Biochemist: The target is chloroplastic exonuclease V from Pentapetalae: MPENGSDRNPILVDTKTRVRDTLPAEPQSRNGRLQLMCYKYLWDTLVANSFPSGQFFDFFSLNRSYMLSKDIRERTASSGFPAKTLDDVIQYYINTCSMLPTSHDRLLLRYELQKDQSVLGEDEFAYDPDWLKRQIQSNLEFWLGEREASYTPQEERWKCRHCQFASICSGNPFPNIPRGSSSSSDHSSSSS

The starting design, our first parent, is a 64-residue minibinder: MKKKEIKLILRDKEGVSLLSMTLYQDDDGEWFVEMFLKPPKSKPKGLELIITDENGNETIFSFK

Computed backbone of the complex, before any changes:
Amino acid sequence: MPENGSDRNPILVDTKTRVRDTLPAEPQSRNGRLQLMCYKYLWDTLVANSFPSGQFFDFFSLNRSYMLSKDIRERTASSGFPAKTLDDVIQYYINTCSMLPTSHDRLLLRYELQKDQSVLGEDEFAYDPDWLKRQIQSNLEFWLGEREASYTPQEERWKCRHCQFASICSGNPFPNIPRGSSSSSDHSSSSS
Amino acid sequence: MKKKEIKLILRDKEGVSLLSMTLYQDDDGEWFVEMFLKPPKSKPKGLELIITDENGNETIFSFK
């Protein structure tokens, strides 16, 4: 286990496969950095026992009192973590996440050639939460403003790529995006 | 040599991974994490939670 005697946090890496032996240029490289910084935020949130279980259940329309199958109830009853309901399973998942370490502030994009998986290059950079917040807010303002002011079907192809990033931020750490403010307060429920 | 890793996966009933978190160690003993997120466009009709421990043992929880 990485925390047993270790004083180093694991480095968050994303490996991208390239057909040609070239590295990506802007803006493809900037989008990769944005995605990886979103992953850093999500990882650290999950392992810090700040999982928003109420929002998770609501988003997926899950009933936390849902009774697990007999097979699962029997398997977990014979283990060290008995579980009867969906809420018990989610709590086990959250507790398992909390045993994992936070990720290192240094992030790594690794580019590999598809042909032989050789490393073409690496882009190592520091997590920048202020930059991340600005990128997320700028993309959401563009989407909202464009959709309100004028909407045409031809612009949807453009926005599908930006939707990917907006979807990554669906557990948005910055509620009330139109105001540009961020919420850093811990509102996690103790009922989960 | 067996690679040490822990995986936590959330996927829909059709096997599409919605969230994946992997902690692993390379040959030099360095620890890395990888993450993948594919938000669904509509609420899935079922979910699976999969936990793979460092020995490759899988625990799967399925619900509707």
């Amino acid at each position: 286990m990485p925390e047993n005697g270790s004083d180093r946090n694991p480095i968050l890496v994303d490996t991208k496969t390239r057909v040609r032996d070239t590295l990506p240029a802007e803006p493809q490289s900037r989008n990769g950095r944005l995605q990886l910084m979103c992953y850093k935020y999500l990882w650290d949130t999950l392992v810090a026992n700040s999982f928003p279980s109420g929002q998770f259940f609501d988003f997926f329309s899950l009933n936390r009192s849902y009774m697990l199958s007999k097979d699962i109830r029997e398997r977990t009853a014979s283990s060290g973590f008995p579980a009867k309901t969906l809420d018990d399973v989610i709590q086990y998942y959250i507790n398992t996440c909390s045993m994992l370490p936070t990720s290192h502030d240094r992030l790594l994009l690794r580019y590999e050639l598809q042909k032989d998986q050789s490393v073409l290059g690496e882009d190592e950079f520091a997590y920048d939460p202020d930059w991340l917040k600005r990128q997320i807010q700028s993309n959401l303002e563009f989407w909202l403003g464009e959709r309100e002011a004028s909407y045409t079907p031809q612009e949807e192809r453009w926005k599908c790529r930006h939707c990917q990033f907006a979807s990554i931020c669906s557990g948005n750490p910055f509620p009330n995006i139109p105001r540009g403010s961020s919420s850093s307060s811990d509102h996690s429920s103790s009922s989960s | 040599m067996k690679k040490k890793e822990i995986k936590l996966i959330l996927r829909d009933k059709e096997g599409v991974s919605l969230l994946s978190m992997t902690l692993y160690q390379d040959d030099d003993g360095e620890w890395f994490v990888e993450m993948f997120l594919k938000p669904p466009k509509s609420k899935p009709k079922g979910l699976e939670l999969i936990i793979t421990d460092e020995n490759g043992n899988e625990t799967i929880f399925s619900f509707k």

Where does it sit?

Structural biologist: Its third strand pairs with the target's backbone at I11 and V13, while its sheet covers a hydrophobic helical surface including target W43, F60 and Y93. All structures and outcomes here come from computational prediction, not measurement, and real binding may differ.

Biochemist: Compare the candidate carrying binder mutations M21→P and K43→P with the parent: which binds more tightly?

Structural biologist: Neither; they are predicted to be equivalent. In strand 2, P21 keeps target W43 but loses L46. Loop residue P43 still touches target S61, without lysine's hydrogen bond.

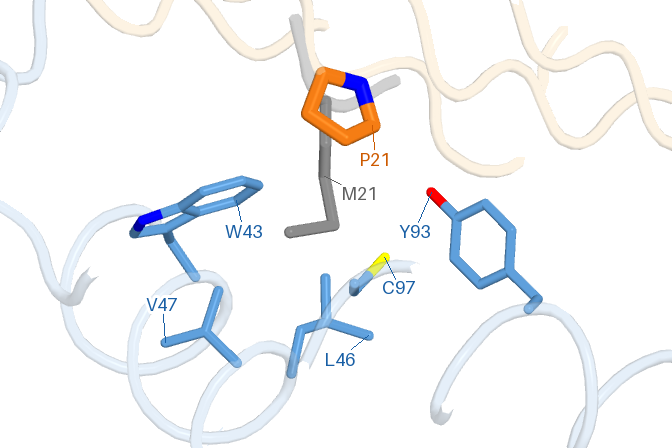
M21→P near target W43 and L46, with the old side chain gray, the new orange and target residues blue. Each close-up shows one of several predicted models, with close polar atoms joined by dashes; some don't hold up in repeat predictions, and the text doesn't count them.

Biochemist: Is E34→Q with F36→A stronger or weaker than the parent?

Structural biologist: About on par, as modelled. In strand 3, Q34 loosens glutamate's contact with target V13. Position 36 only grazes target Y39 either way, so its ring seems dispensable.

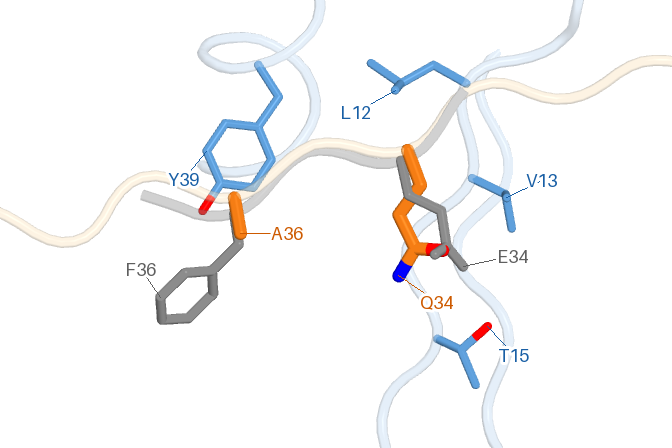
E34→Q and F36→A near target V13 and Y39.

Biochemist: Would L8→E with F32→Y disrupt binding?

Structural biologist: Yes, predicted binding weakens, with no reliable placement. In strand 1, L8 lay against target Y93 and T96; in strand 3, F32 covered target I11 and V13. Burying glutamate may be costly, though either mutation could contribute.

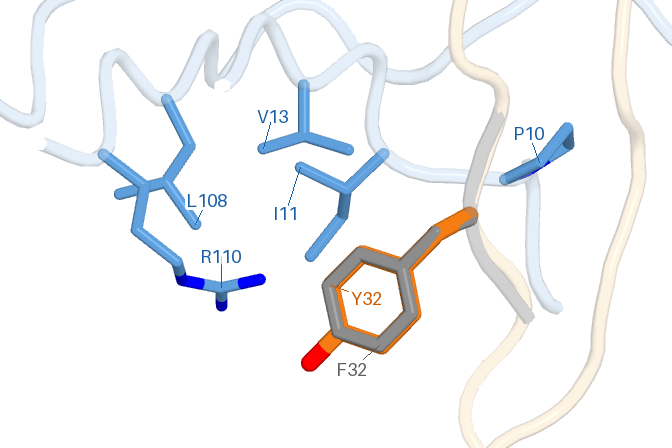
F32→Y near target I11 and V13.

Biochemist: Which binds more tightly, F32→E with L47→M, or the parent?

Structural biologist: The parent, by a wide predicted margin. The candidate's position is uncertain, but glutamate probably suits the nonpolar target I11 and V13 poorly. Strand 4's L47, which touched target F60, changes too.

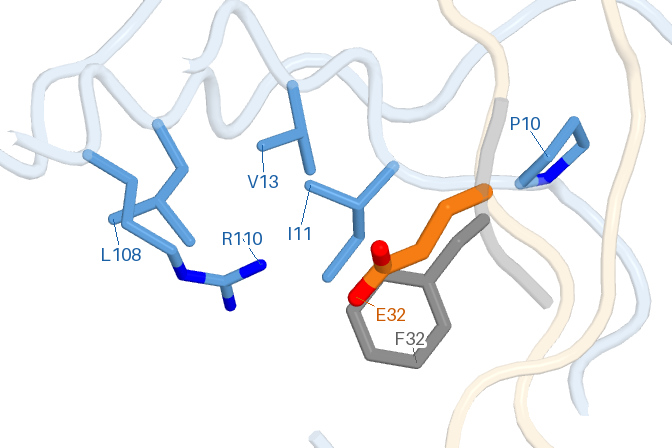
F32→E near target I11 and V13.

Biochemist: Is K4→Y with F63→D stronger or weaker?

Structural biologist: Much stronger in the prediction, so it becomes the parent. In strand 1, K4 had no steady partner, whereas Y4 offers a broad ring to target M1 and P2. Loop residue D63 keeps phenylalanine's contact with target L86 and adds Y66. The binder shifts, bringing I6 onto target Y93 and T96, and L8 onto target I90. Neither mutation can be credited alone.

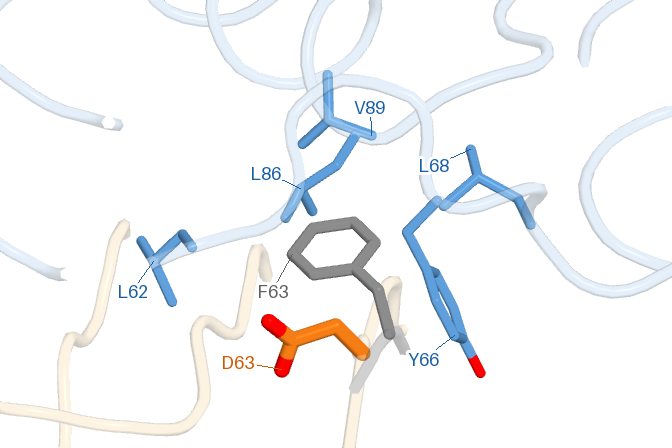
F63→D near target Y66 and L86.

Biochemist: Would L10→M with F32→L disrupt this parent's binding?

Structural biologist: Yes, severely, as modelled. Strand 1's M10 keeps target F60 and L62 and adds F56, but L32 loses target I11, retaining only V13. The smaller side chain may cover that strand less well.

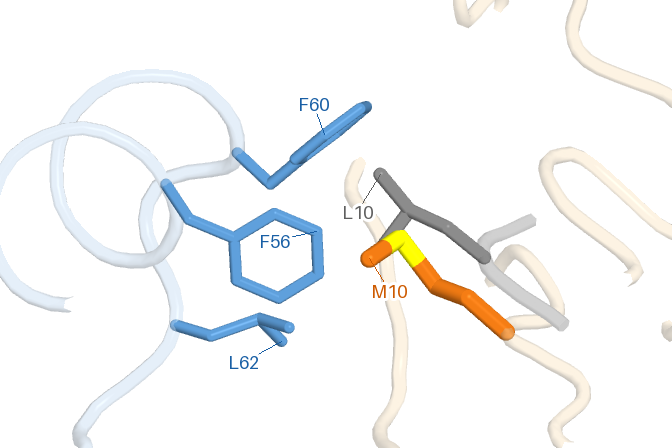
L10→M near target F56, F60 and L62.

Biochemist: Compare M35→D plus P44→W with the parent: which holds tighter?

Structural biologist: The parent is expected to, by far; the candidate has no dependable pose. Strand 3's M35 nestled among target L12, Y39 and W43, where a carboxylate would probably be poorly solvated. Tryptophan might also crowd the spot where loop residue P44 met target F60.

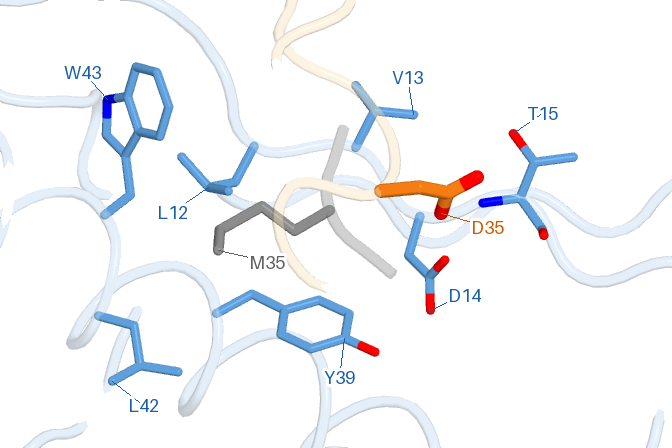
M35→D, overlaid on the parent's pose, near target L12, Y39 and W43.

Biochemist: Is V33→L with K43→Y stronger or weaker?

Structural biologist: Predicted to be much weaker. In strand 3, L33 retains valine's backbone pairing and its contacts with target P10, L12 and W43. Previously free, position 43 reaches target S61 and L62. However, the binder moves, and strand 1 loses target P2, I90 and Y93.

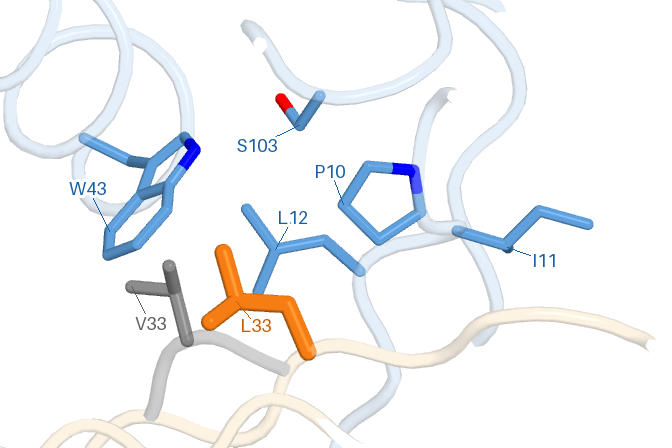
V33→L near target P10, L12 and W43.

Biochemist: Would T22→Y with P39→T disrupt binding?

Structural biologist: Yes, computed binding falls. Strand 2's position 22 only brushes target Y93 either way, and loop position 39 goes from free to grazing target Q164. Binder E30 loses its salt bridge to target R8, but the mutated residues' own contacts explain little.

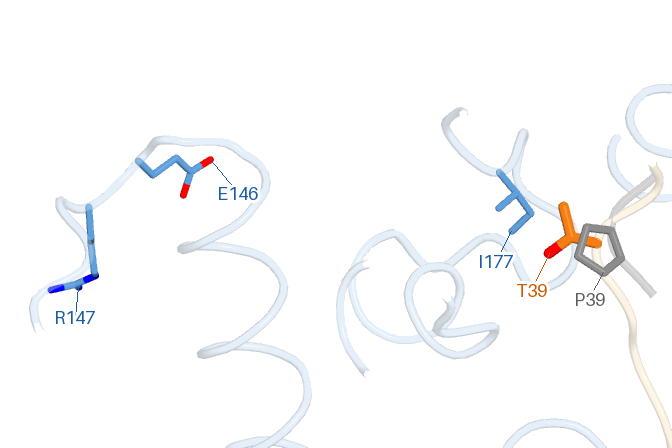
P39→T with target E146, R147 and I177.

Biochemist: Which binds more tightly, L23→R with P39→E, or the parent?

Structural biologist: The prediction strongly favors the parent. Strand 2's L23 touched target W43, C97 and L100; arginine keeps only L100, perhaps because its charge resists burial. E39 gains target F59, but the binder shifts and Y4 leaves target M1 and P2.

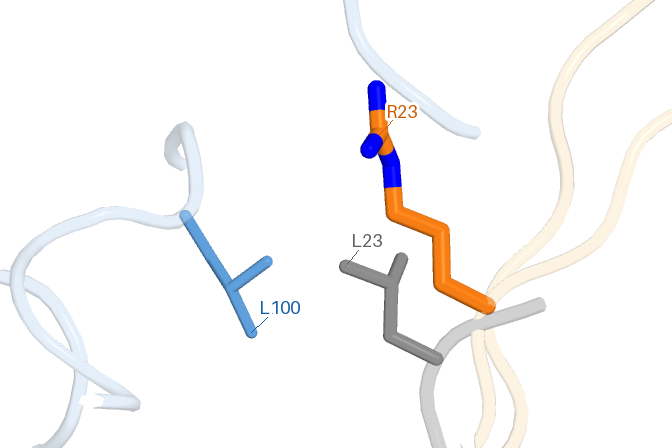
L23→R near target L100, with the parent overlaid on the new pose.

Biochemist: Is V33→L with T59→Y stronger or weaker?

Structural biologist: Much weaker, as modelled. L33 keeps valine's partners, and strand 5's previously free position 59 gains target S79. Yet the binder shifts, and strand 1 loses target M1, P2 and I90. Both leucine candidates behave similarly, suggesting that extra bulk at 33 displaces the sheet.

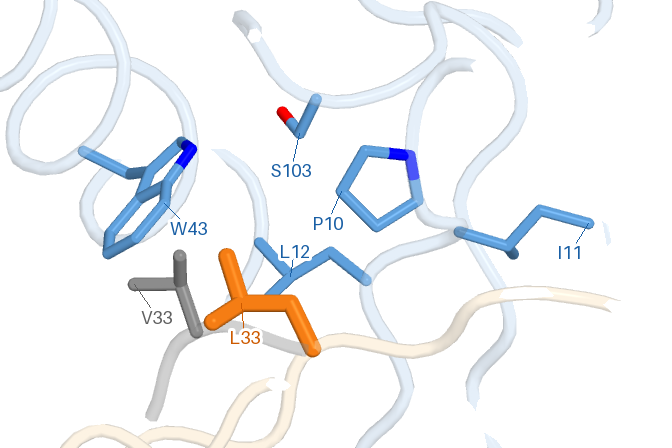
V33→L near target P10, L12 and W43.

Biochemist: Would L23→F with L47→E disrupt binding?

Structural biologist: Yes, predicted binding drops sharply, leaving no trustworthy pose. Phenylalanine may overfill leucine's space beside target W43, C97 and L100. In this parent, L47 rests on target L86 and I90, probably poor neighbors for a charge.

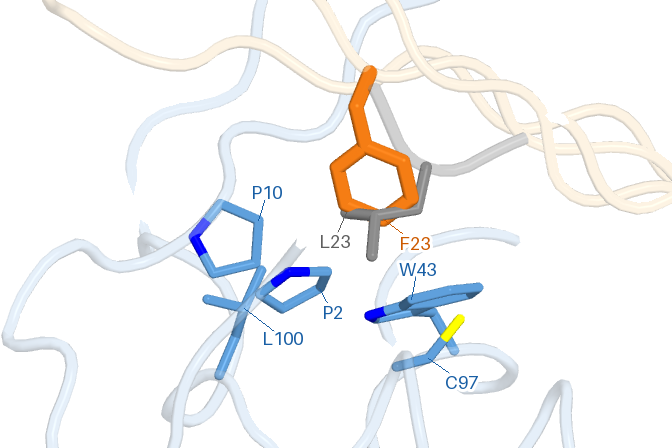
L23→F, overlaid on the parent's pose, near target W43, C97 and L100.

Biochemist: Compare L8→Y plus L10→A with the parent: which is tighter?

Structural biologist: The parent, by a large computed margin. Y8 keeps target Y93, trades I90 for T96, C97 and L100, and hydrogen-bonds to T96's backbone. A10 loses target F60 and L62, and the binder shifts, detaching Y4 from target M1 and P2. The gains apparently fail to compensate.

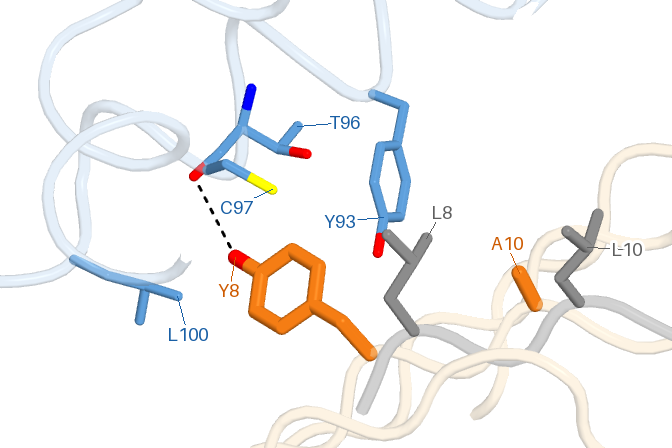
L8→Y and L10→A with target Y93, T96, C97 and L100, the parent overlaid on the new pose.

Biochemist: Is I6→L with T59→Q stronger or weaker?

Structural biologist: Weaker in the prediction. Strand 1's I6 sat against target Y92, Y93 and T96; in the shifted pose, leucine merely skims T96 and L100. Q59 hardly reaches target S79 and Y92. Isoleucine's branching may fit this helix better.

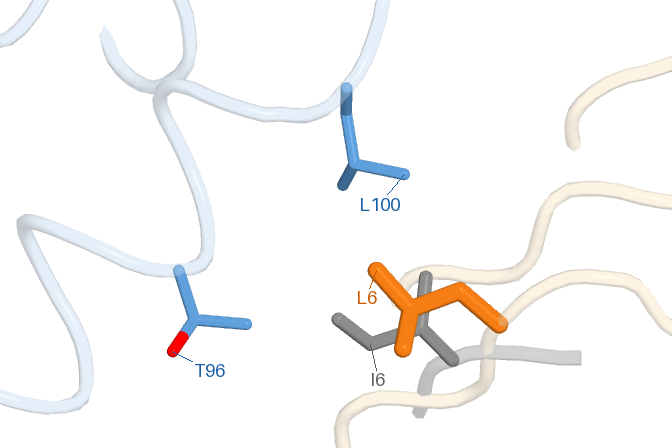
I6→L near target T96 and L100, with the parent overlaid on the new pose.

Biochemist: Would Q25→E with F36→L disrupt binding?

Structural biologist: No, it enhances predicted binding, and both mutations are kept. Strand 2's position 25 has no steady partner before or after, and position 36 still only grazes target Y39, so local contacts don't explain the gain. The binder resettles, with I6 gaining target C97 and L100 and L8 gaining target F56, although Y4 loses target P2.

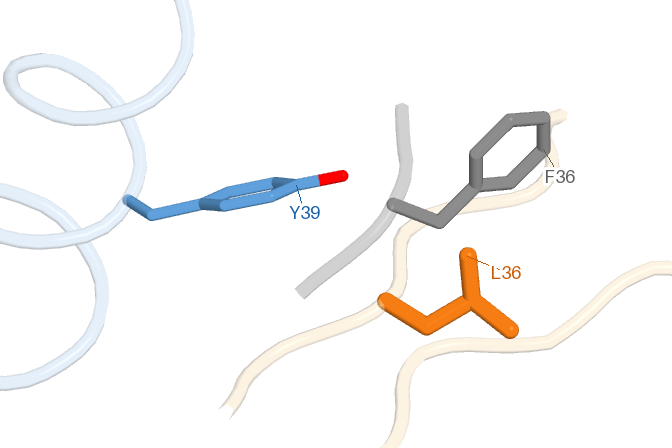
F36→L near target Y39.

Biochemist: Which design is best overall?

Structural biologist: The one carrying K4→Y, Q25→E, F36→L and F63→D, which has a confidently modelled interface and is predicted to bind far better than the start: MKKYEIKLILRDKEGVSLLSMTLYEDDDGEWFVEMLLKPPKSKPKGLELIITDENGNETIFSDK

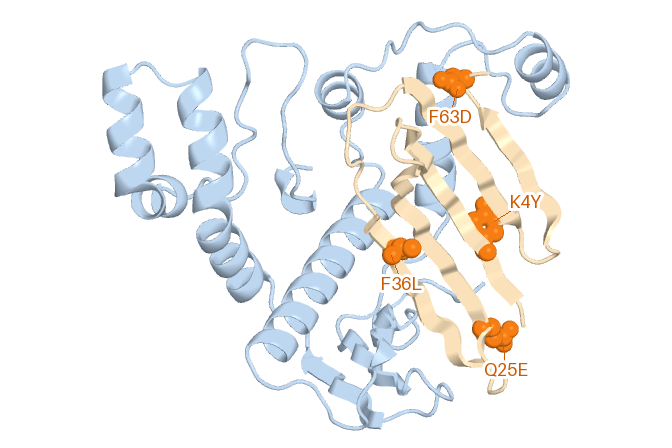
The final complex, with the target pale blue, the binder pale orange and the mutated side chains as orange spheres.

Biochemist: What does this target want from a binder?

Structural biologist: The predictions favor a paired strand beside a closely fitted hydrophobic face. Binder W31 and V33 hydrogen-bond through their backbones to target I11 and V13, which binder F32 covers. Binder M21 and M35 meet target W43, while binder L23 meets target L100. Aliphatic side chains at binder positions 6, 8, 10, 47, 49 and 51, plus aromatic F61, cover the helical surface. At the edges, the predictions favor binder Y4 together with D63, and E25 together with L36.

They disfavor candidates with charge at binder positions 8, 23, 32, 35 or 47, extra bulk at 8, 23 or 33, or the replacements tried for I6, L10 and F32. Because the mutations come in pairs, these preferences are inferences. Even a new contact is worth judging by what the rest of the sheet loses.